The target is a thioredoxin-like fold domain-containing protein from 16SrIII, or possibly one domain of it: MLQKIFLLTLDNCANCDQLKNILYKVYPQYLKHIQIINRPQMLHAETFNQLVSKYNIKKAPALINDKTGAILSEVRLDMIDAFLKKNISLPNEEL

The starting design is a minibinder of 93 residues: NSSPADASGSSGDEGELNTLLIKLIDDADTDAPNAREFLRLIIRAIRHLAENTRRGRRRAFRVIRRVARMRGLSRRQRRLLRRALRAIRRMLQ

Backbone model:
Amino acid sequence: MLQKIFLLTLDNCANCDQLKNILYKVYPQYLKHIQIINRPQMLHAETFNQLVSKYNIKKAPALINDKTGAILSEVRLDMIDAFLKKNISLPNEEL
Amino acid sequence: NSSPADASGSSGDEGELNTLLIKLIDDADTDAPNAREFLRLIIRAIRHLAENTRRGRRRAFRVIRRVARMRGLSRRQRRLLRRALRAIRRMLQ
Repeated sequence: MLQKIFLLTLDNCANCDQLKNILYKVYPQYLKHIQIINRPQMLHAETFNQLVSKYNIKKAPALINDKTGAILSEVRLDMIDAFLKKNISLPNEEL
Repeated sequence: NSSPADASGSSGDEGELNTLLIKLIDDADTDAPNAREFLRLIIRAIRHLAENTRRGRRRAFRVIRRVARMRGLSRRQRRLLRRALRAIRRMLQ
């Protein structure tokens, strides 16, 4: 089943880099289920703008579940953990 | 510009703890032999803290203390872990 989880980022964004690093180091099992939409990339620009408009996103980074409307715009470890657990179903092969 | 509460108190301790844990994650060398155990224990502590209960804070404290006893930690990592333990202890008051 396709999970509609997006991470909106910008270039030159320290908080974006921080969140990506947390996902890479702590949550690699979730990372492949997240579509990273970086504004300067040409293929991403339309999707980025649509999501910003749809959810009235004010700052980067933003994690969005486009199926439920859940949004996380803070780099808080407890909130990141909760967002991933609630919004992303992992395959059974990992236990 | 909305650092609205340099609140002395538990909300300040939570923010400090979040910053300290992120720095510990940033400092972890993913190629180091103990890095995965280190990160797994950090995530366990985060999950306990996310319960937002006294029991969860107490359990997180014990996990972070276990991390602090791991071999191969840098002086910076030890300092950050000690500060994290102090922050959790204040949250337990």

The site combines the target's hydrophobic I22, V26, V75 and L77 with its polar Q18, N21, K25, R76 and D78. The binder's first helix lays L21, I22 and I25 across this surface, flanked by hydrogen bonds from N18 and D26, and its second helix adds I43, I46 and A50. All structures and binding outcomes here are predictions, with no experimental measurements behind them. Each round makes one or two swaps in the reference, the best binder so far.

What happens with S to F at position 2 and D to M at position 26? S2, in the binder's opening loop, has no lasting contact, while D26 hydrogen-bonds to target N21 and, through its backbone, K25. Predicted affinity increases, and both swaps enter the reference. F2 settles among target L8, L10, F48, I57, K58, K59 and A60, and binder S3 pairs backbone to backbone with K58 and A60. M26 rests against target Q18 and N21. The ring plausibly anchors the loop in a hydrophobic pocket, though either swap could supply the gain.

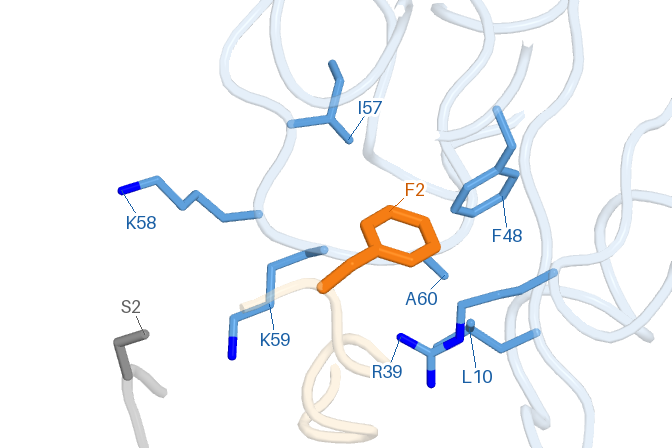
S to F at position 2, with the old binder overlaid on the new pose: old side chain gray, new one orange, and target L10, R39, F48 and I57 to A60 blue. These views use one predicted model apiece and draw its polar contacts as dashes; only those that persist from model to model count as bonds in the text.

How about S to R at position 10 with I to L at position 22? Binder S10 hydrogen-bonds to target R76, and binder I22 lies against target Q18, I22 and L77. The pair is predicted to weaken binding greatly. No reliable pose emerges, so repulsion between arginines and a poor fit of leucine's different branching are only guesses.

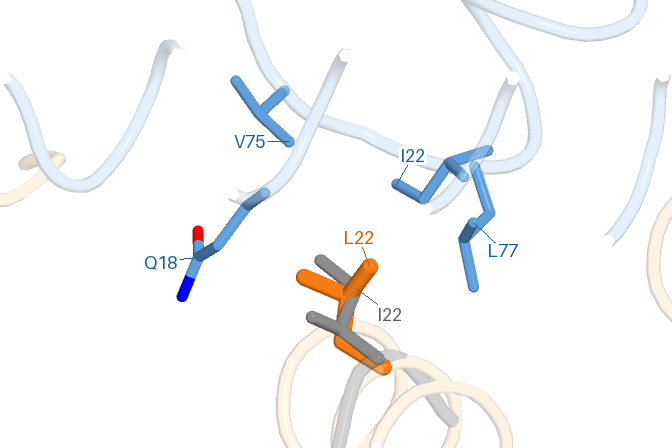
I to L at position 22, with target Q18, I22, V75 and L77.

What follows from N to M at position 18 and L to Y at position 21? N18 hydrogen-bonds to the backbone of target V75 and L77, and L21 touches L77. Predicted affinity decreases sharply. M18 fits against target I22, V75, R76 and L77 but cannot replace the amide's hydrogen bonds, while Y21 finds no steady partner. Either loss could be responsible.

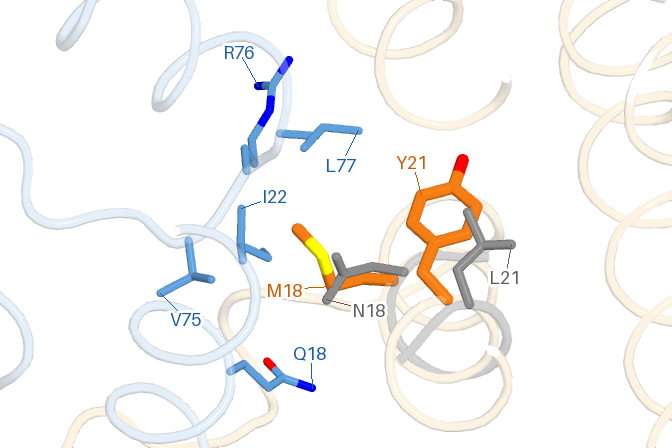
N to M at position 18 and L to Y at position 21, overlaid, with target Q18, I22 and V75 to L77.

And N to H at position 18 alone, putting another polar group where the amide meets the target backbone? This is expected to reduce affinity. H18 keeps the hydrogen bond to target L77 but loses the one to V75, and binder L21 comes off L77. Asparagine's compact amide, both donor and acceptor, seems better shaped for this stretch of backbone.

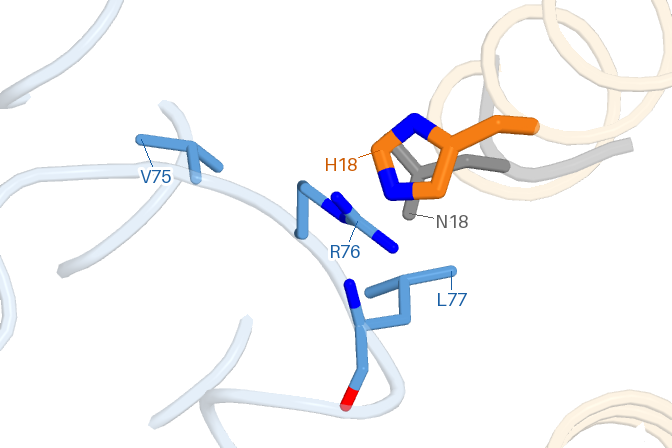
N to H at position 18, with target V75, R76 and L77.

What does A to W at position 5 do? In the opening loop, A5 touches target K59 and shares a backbone hydrogen bond with A60. The swap is predicted to weaken binding. W5 reaches target N15, A60, P61 and S73, but that hydrogen bond disappears, as does the one from binder S3 to target K58. The bulky ring probably pulls the loop out of alignment.

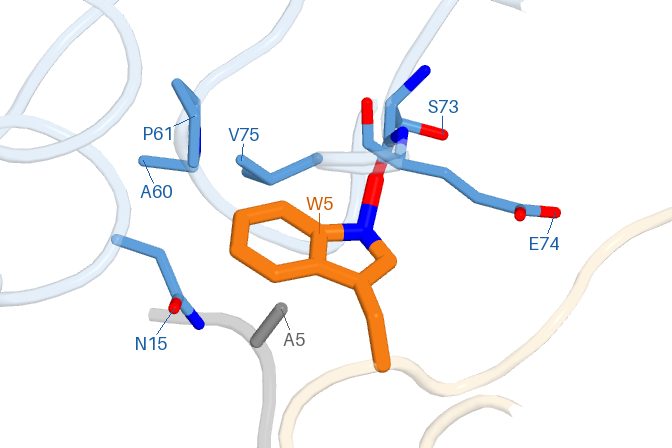
A to W at position 5, overlaid, with target N15, A60, P61 and S73.

How does the design fare with M to N at position 26 and I to R at position 46? M26 contacts target Q18 and N21, while I46, on the second helix, contacts target L77 and D81. Predicted affinity decreases steeply, and the binder cannot be placed with confidence. A charge pressed against L77 could be costly, but the two effects cannot be separated.

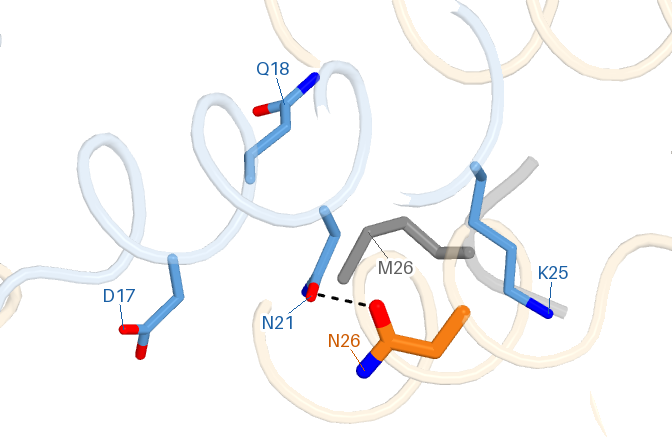
M to N at position 26, with target D17, Q18, N21 and K25.

What if M to N at position 26 comes with N to W at position 1 instead? N1 only grazes target K58, and M26 again starts against Q18 and N21. The combination is expected to reduce affinity. N26 hydrogen-bonds to target N21, but W1 holds on to nothing, the pose shifts, and binder F2 loses target L8, L10 and F48. Disturbing that pocket is a likely cost, whichever swap causes it.

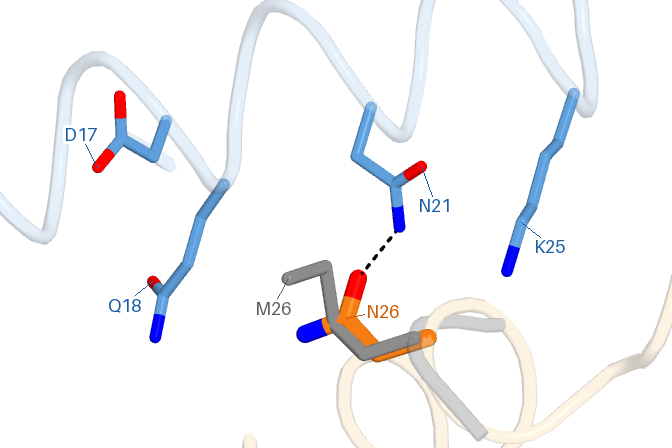
M to N at position 26, beside target D17, Q18, N21 and K25.

Where do A to E at position 5 and A to S at position 50 lead? A5 sits against target K59 and pairs with A60, while A50 touches target D78. Predicted affinity is about the same, and the reference stands. Both new residues preserve these contacts, and E5 gains a backbone hydrogen bond to target N15 as binder D6 loses one. Position 5 apparently accepts a longer, flexible side chain when the backbone pairing survives.

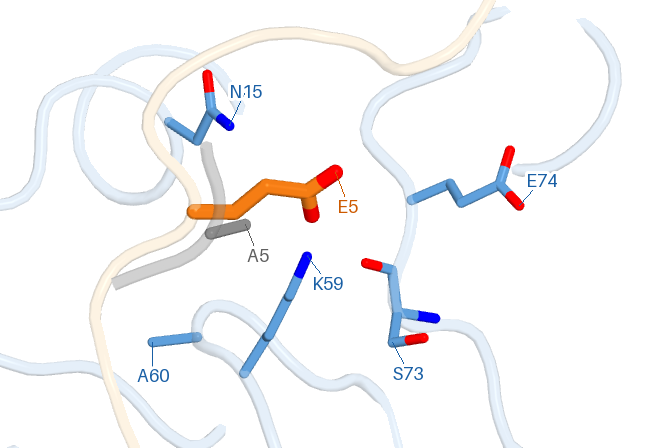
A to E at position 5, with target N15, K59, A60, S73 and E74.

What is the effect of one hydroxyl, added by F to Y at position 2? F2 occupies the pocket lined by target L8, L10, F48 and I57. Predicted affinity decreases. In a shifted pose, Y2 lies against target M79, and binder S3 loses its backbone pairing. The pocket may lack either room or a hydrogen-bond partner for the hydroxyl.

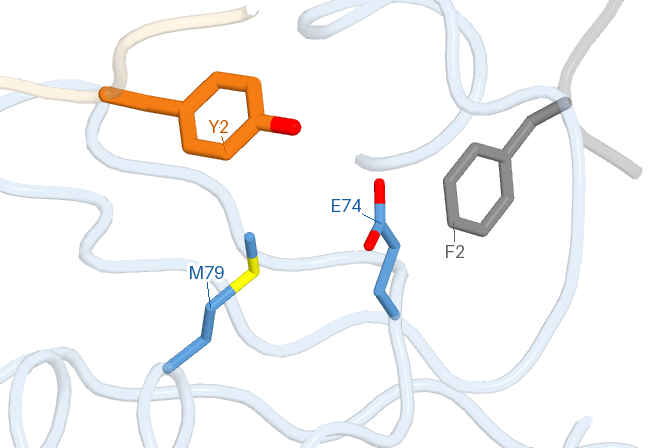
F to Y at position 2, overlaid, with target E74 and M79.

How do D to K at position 6 and S to F at position 10 play out? The backbone of D6 hydrogen-bonds to target N15, and S10 bonds to target R76. These loop swaps are expected to enhance affinity, and both are carried forward. K6 merely brushes N15, F10 leans on R76, and binder E14 no longer sits close to the like-charged target D78. A ring against arginine and reduced repulsion could both help, but neither swap is tested alone.

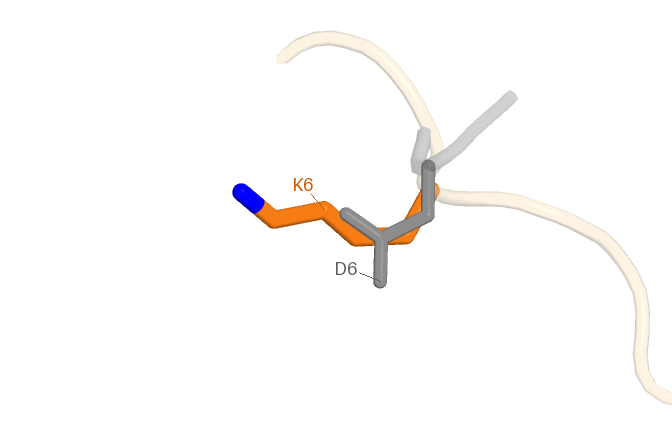
A close view of D to K at position 6.

What comes of A to W at position 5 together with N to F at position 18? Both old residues hydrogen-bond to the target backbone, A5 at A60 and N18 at V75 and L77. The pair is predicted to weaken binding severely. There is no dependable pose to inspect, though the result fits the earlier cost of W5 and the inability of a phenyl ring to replace an amide's bonds.

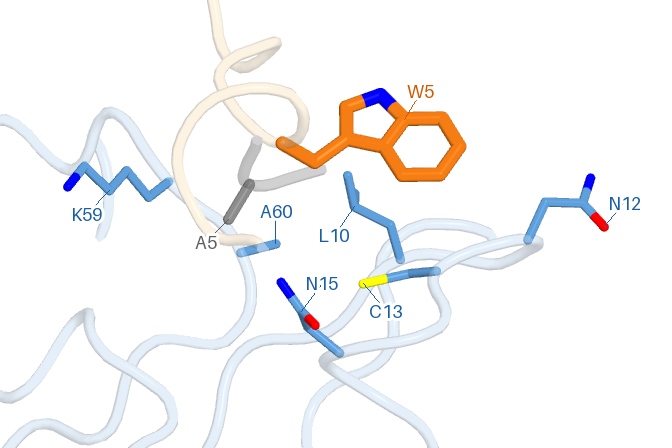
A to W at position 5, with target L10, N12, C13, N15, K59 and A60.

What about I to F at position 22, where the binder's isoleucine nestles among target Q18, I22 and L77? A large decrease in predicted affinity follows, with no trustworthy pose. The rigid ring may not fit this space. Since leucine also fared poorly, albeit alongside another swap, shape may matter here as much as hydrophobicity.

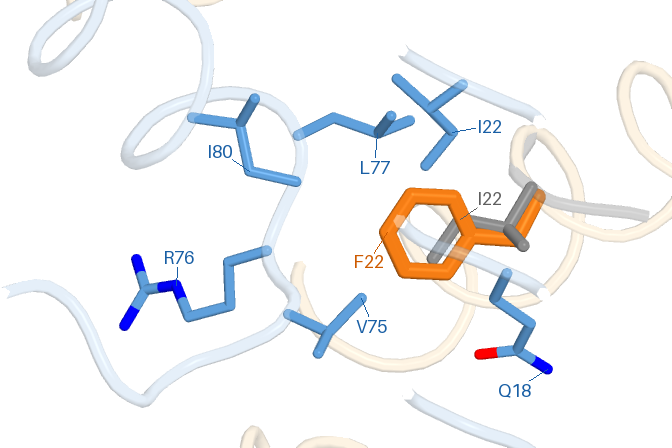
I to F at position 22, with target Q18, I22, V75, R76, L77 and I80.

How does A to F at position 5 turn out, replacing the alanine beside target K59 and A60? It is expected to reduce affinity greatly. F5 makes no sustained contact, binder S3 loses its bond to target K58, and F2 loses a backbone bond to target R39. Like tryptophan, this ring seems to unseat the neighbouring loop.

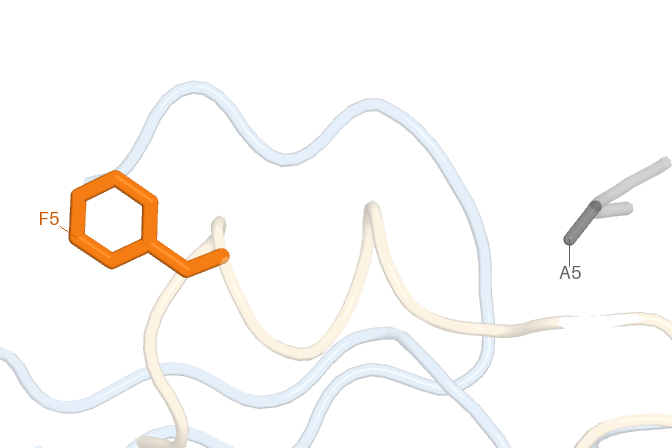
A to F at position 5, with the old binder laid onto the new pose.

What results from F to A at position 2 and M to F at position 26? F2 fills the pocket around target L10 and F48, and M26 lies along target Q18 and N21. Predicted affinity decreases sharply. A2 loses hold of the target, and binder S3 and P4 lose contacts too, while F26 keeps N21 but gives up Q18. An emptied pocket is a plausible cause, although F26 may contribute.

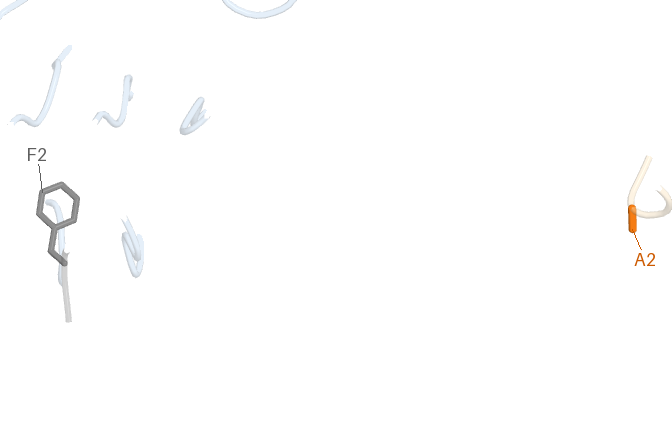
F to A at position 2, with the old binder laid onto the new pose.

What happens when I to R at position 43 puts a charge on the second helix, where isoleucine touches target V26? The swap is predicted to strengthen binding greatly and joins the reference. R43 still contacts V26, hydrogen-bonds to its backbone and reaches target Y27, while binder I46 gains contact with target D81. Arginine's long stem probably preserves the packing as its tip adds a polar anchor.

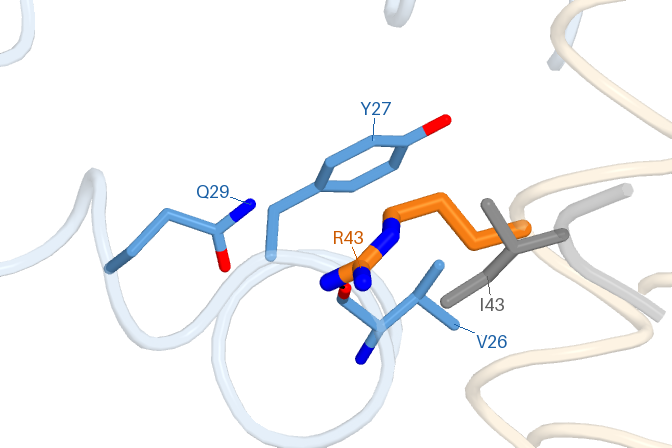
I to R at position 43, with target V26, Y27 and Q29.

And R to Y at position 47, one helical turn along? R47 forms a salt bridge with target D81 but lies near the positive target K85. Predicted affinity is essentially unchanged, so the swap is not kept. Y47 rests against K85, and losing an attraction may be offset by new packing and less repulsion.

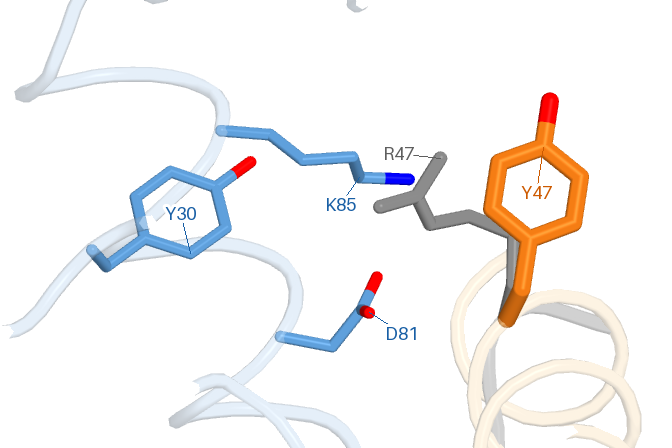
R to Y at position 47, with target Y30, D81 and K85.

How do T to W at position 30 and I to A at position 46 compare with the reference? T30, in a loop, touches target K25, and I46 touches target L77 and D81. Together they are expected to reduce affinity. W30 adds target Y24 and A46 retains both partners, but binder I22 trades target L77 for V75. Thinner packing around L77 is possible, though the contacts give no clear explanation.

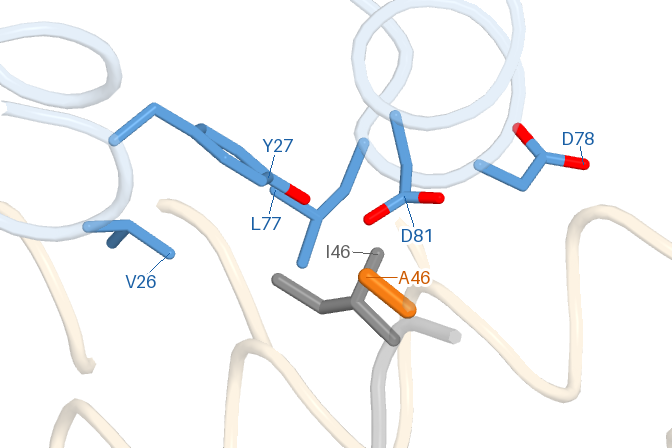
I to A at position 46, with target V26, Y27, L77, D78 and D81.

What does A to L at position 28 bring, in a loop whose backbone hydrogen-bonds to target K25? Predicted affinity stays about level, and the reference is retained. L28 makes the same bond and adds no contact, suggesting that this side chain matters little.

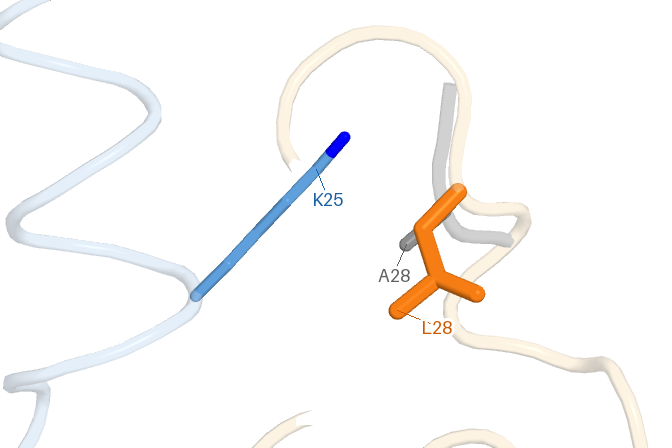
A to L at position 28, with target K25.

The best design carries F2, K6, F10, M26 and R43, and its predicted affinity is far above that of the start: NFSPAKASGFSGDEGELNTLLIKLIMDADTDAPNAREFLRLIRRAIRHLAENTRRGRRRAFRVIRRVARMRGLSRRQRRLLRRALRAIRRMLQ

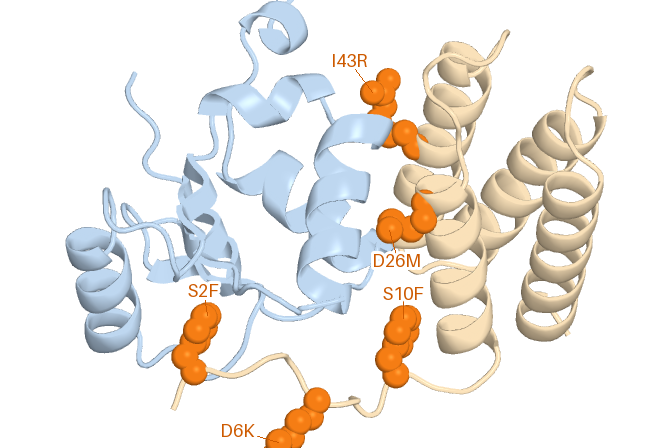
The whole final complex, with the target pale blue, the binder pale orange and side chains that differ from the start as orange spheres.

The predictions favor a binder that holds this target with both a loop and a pair of helices. In the loop, they favor phenylalanine at position 2 for the pocket around target L10, F48 and I57, with the backbone at positions 3 and 5 free to pair with the target's. Tyrosine at position 2 and aromatic rings at position 5 are best avoided. Binder K6 and F10 are favored as a pair, with the ring against target R76.

On the helices, the predictions favor asparagine at position 18 for the backbone of target V75 and L77, and arginine at position 43 for the backbone of target V26. Binder L21, I22, I25 and I46 supply aliphatic packing around target L77, with M26 alongside, though most of that evidence comes from contacts or paired swaps. Positions 28 and 47 appear more forgiving. The changes to avoid are those that give up the amide at position 18, put a ring at position 22, or trade hydrogen bonds to the target's backbone for extra bulk.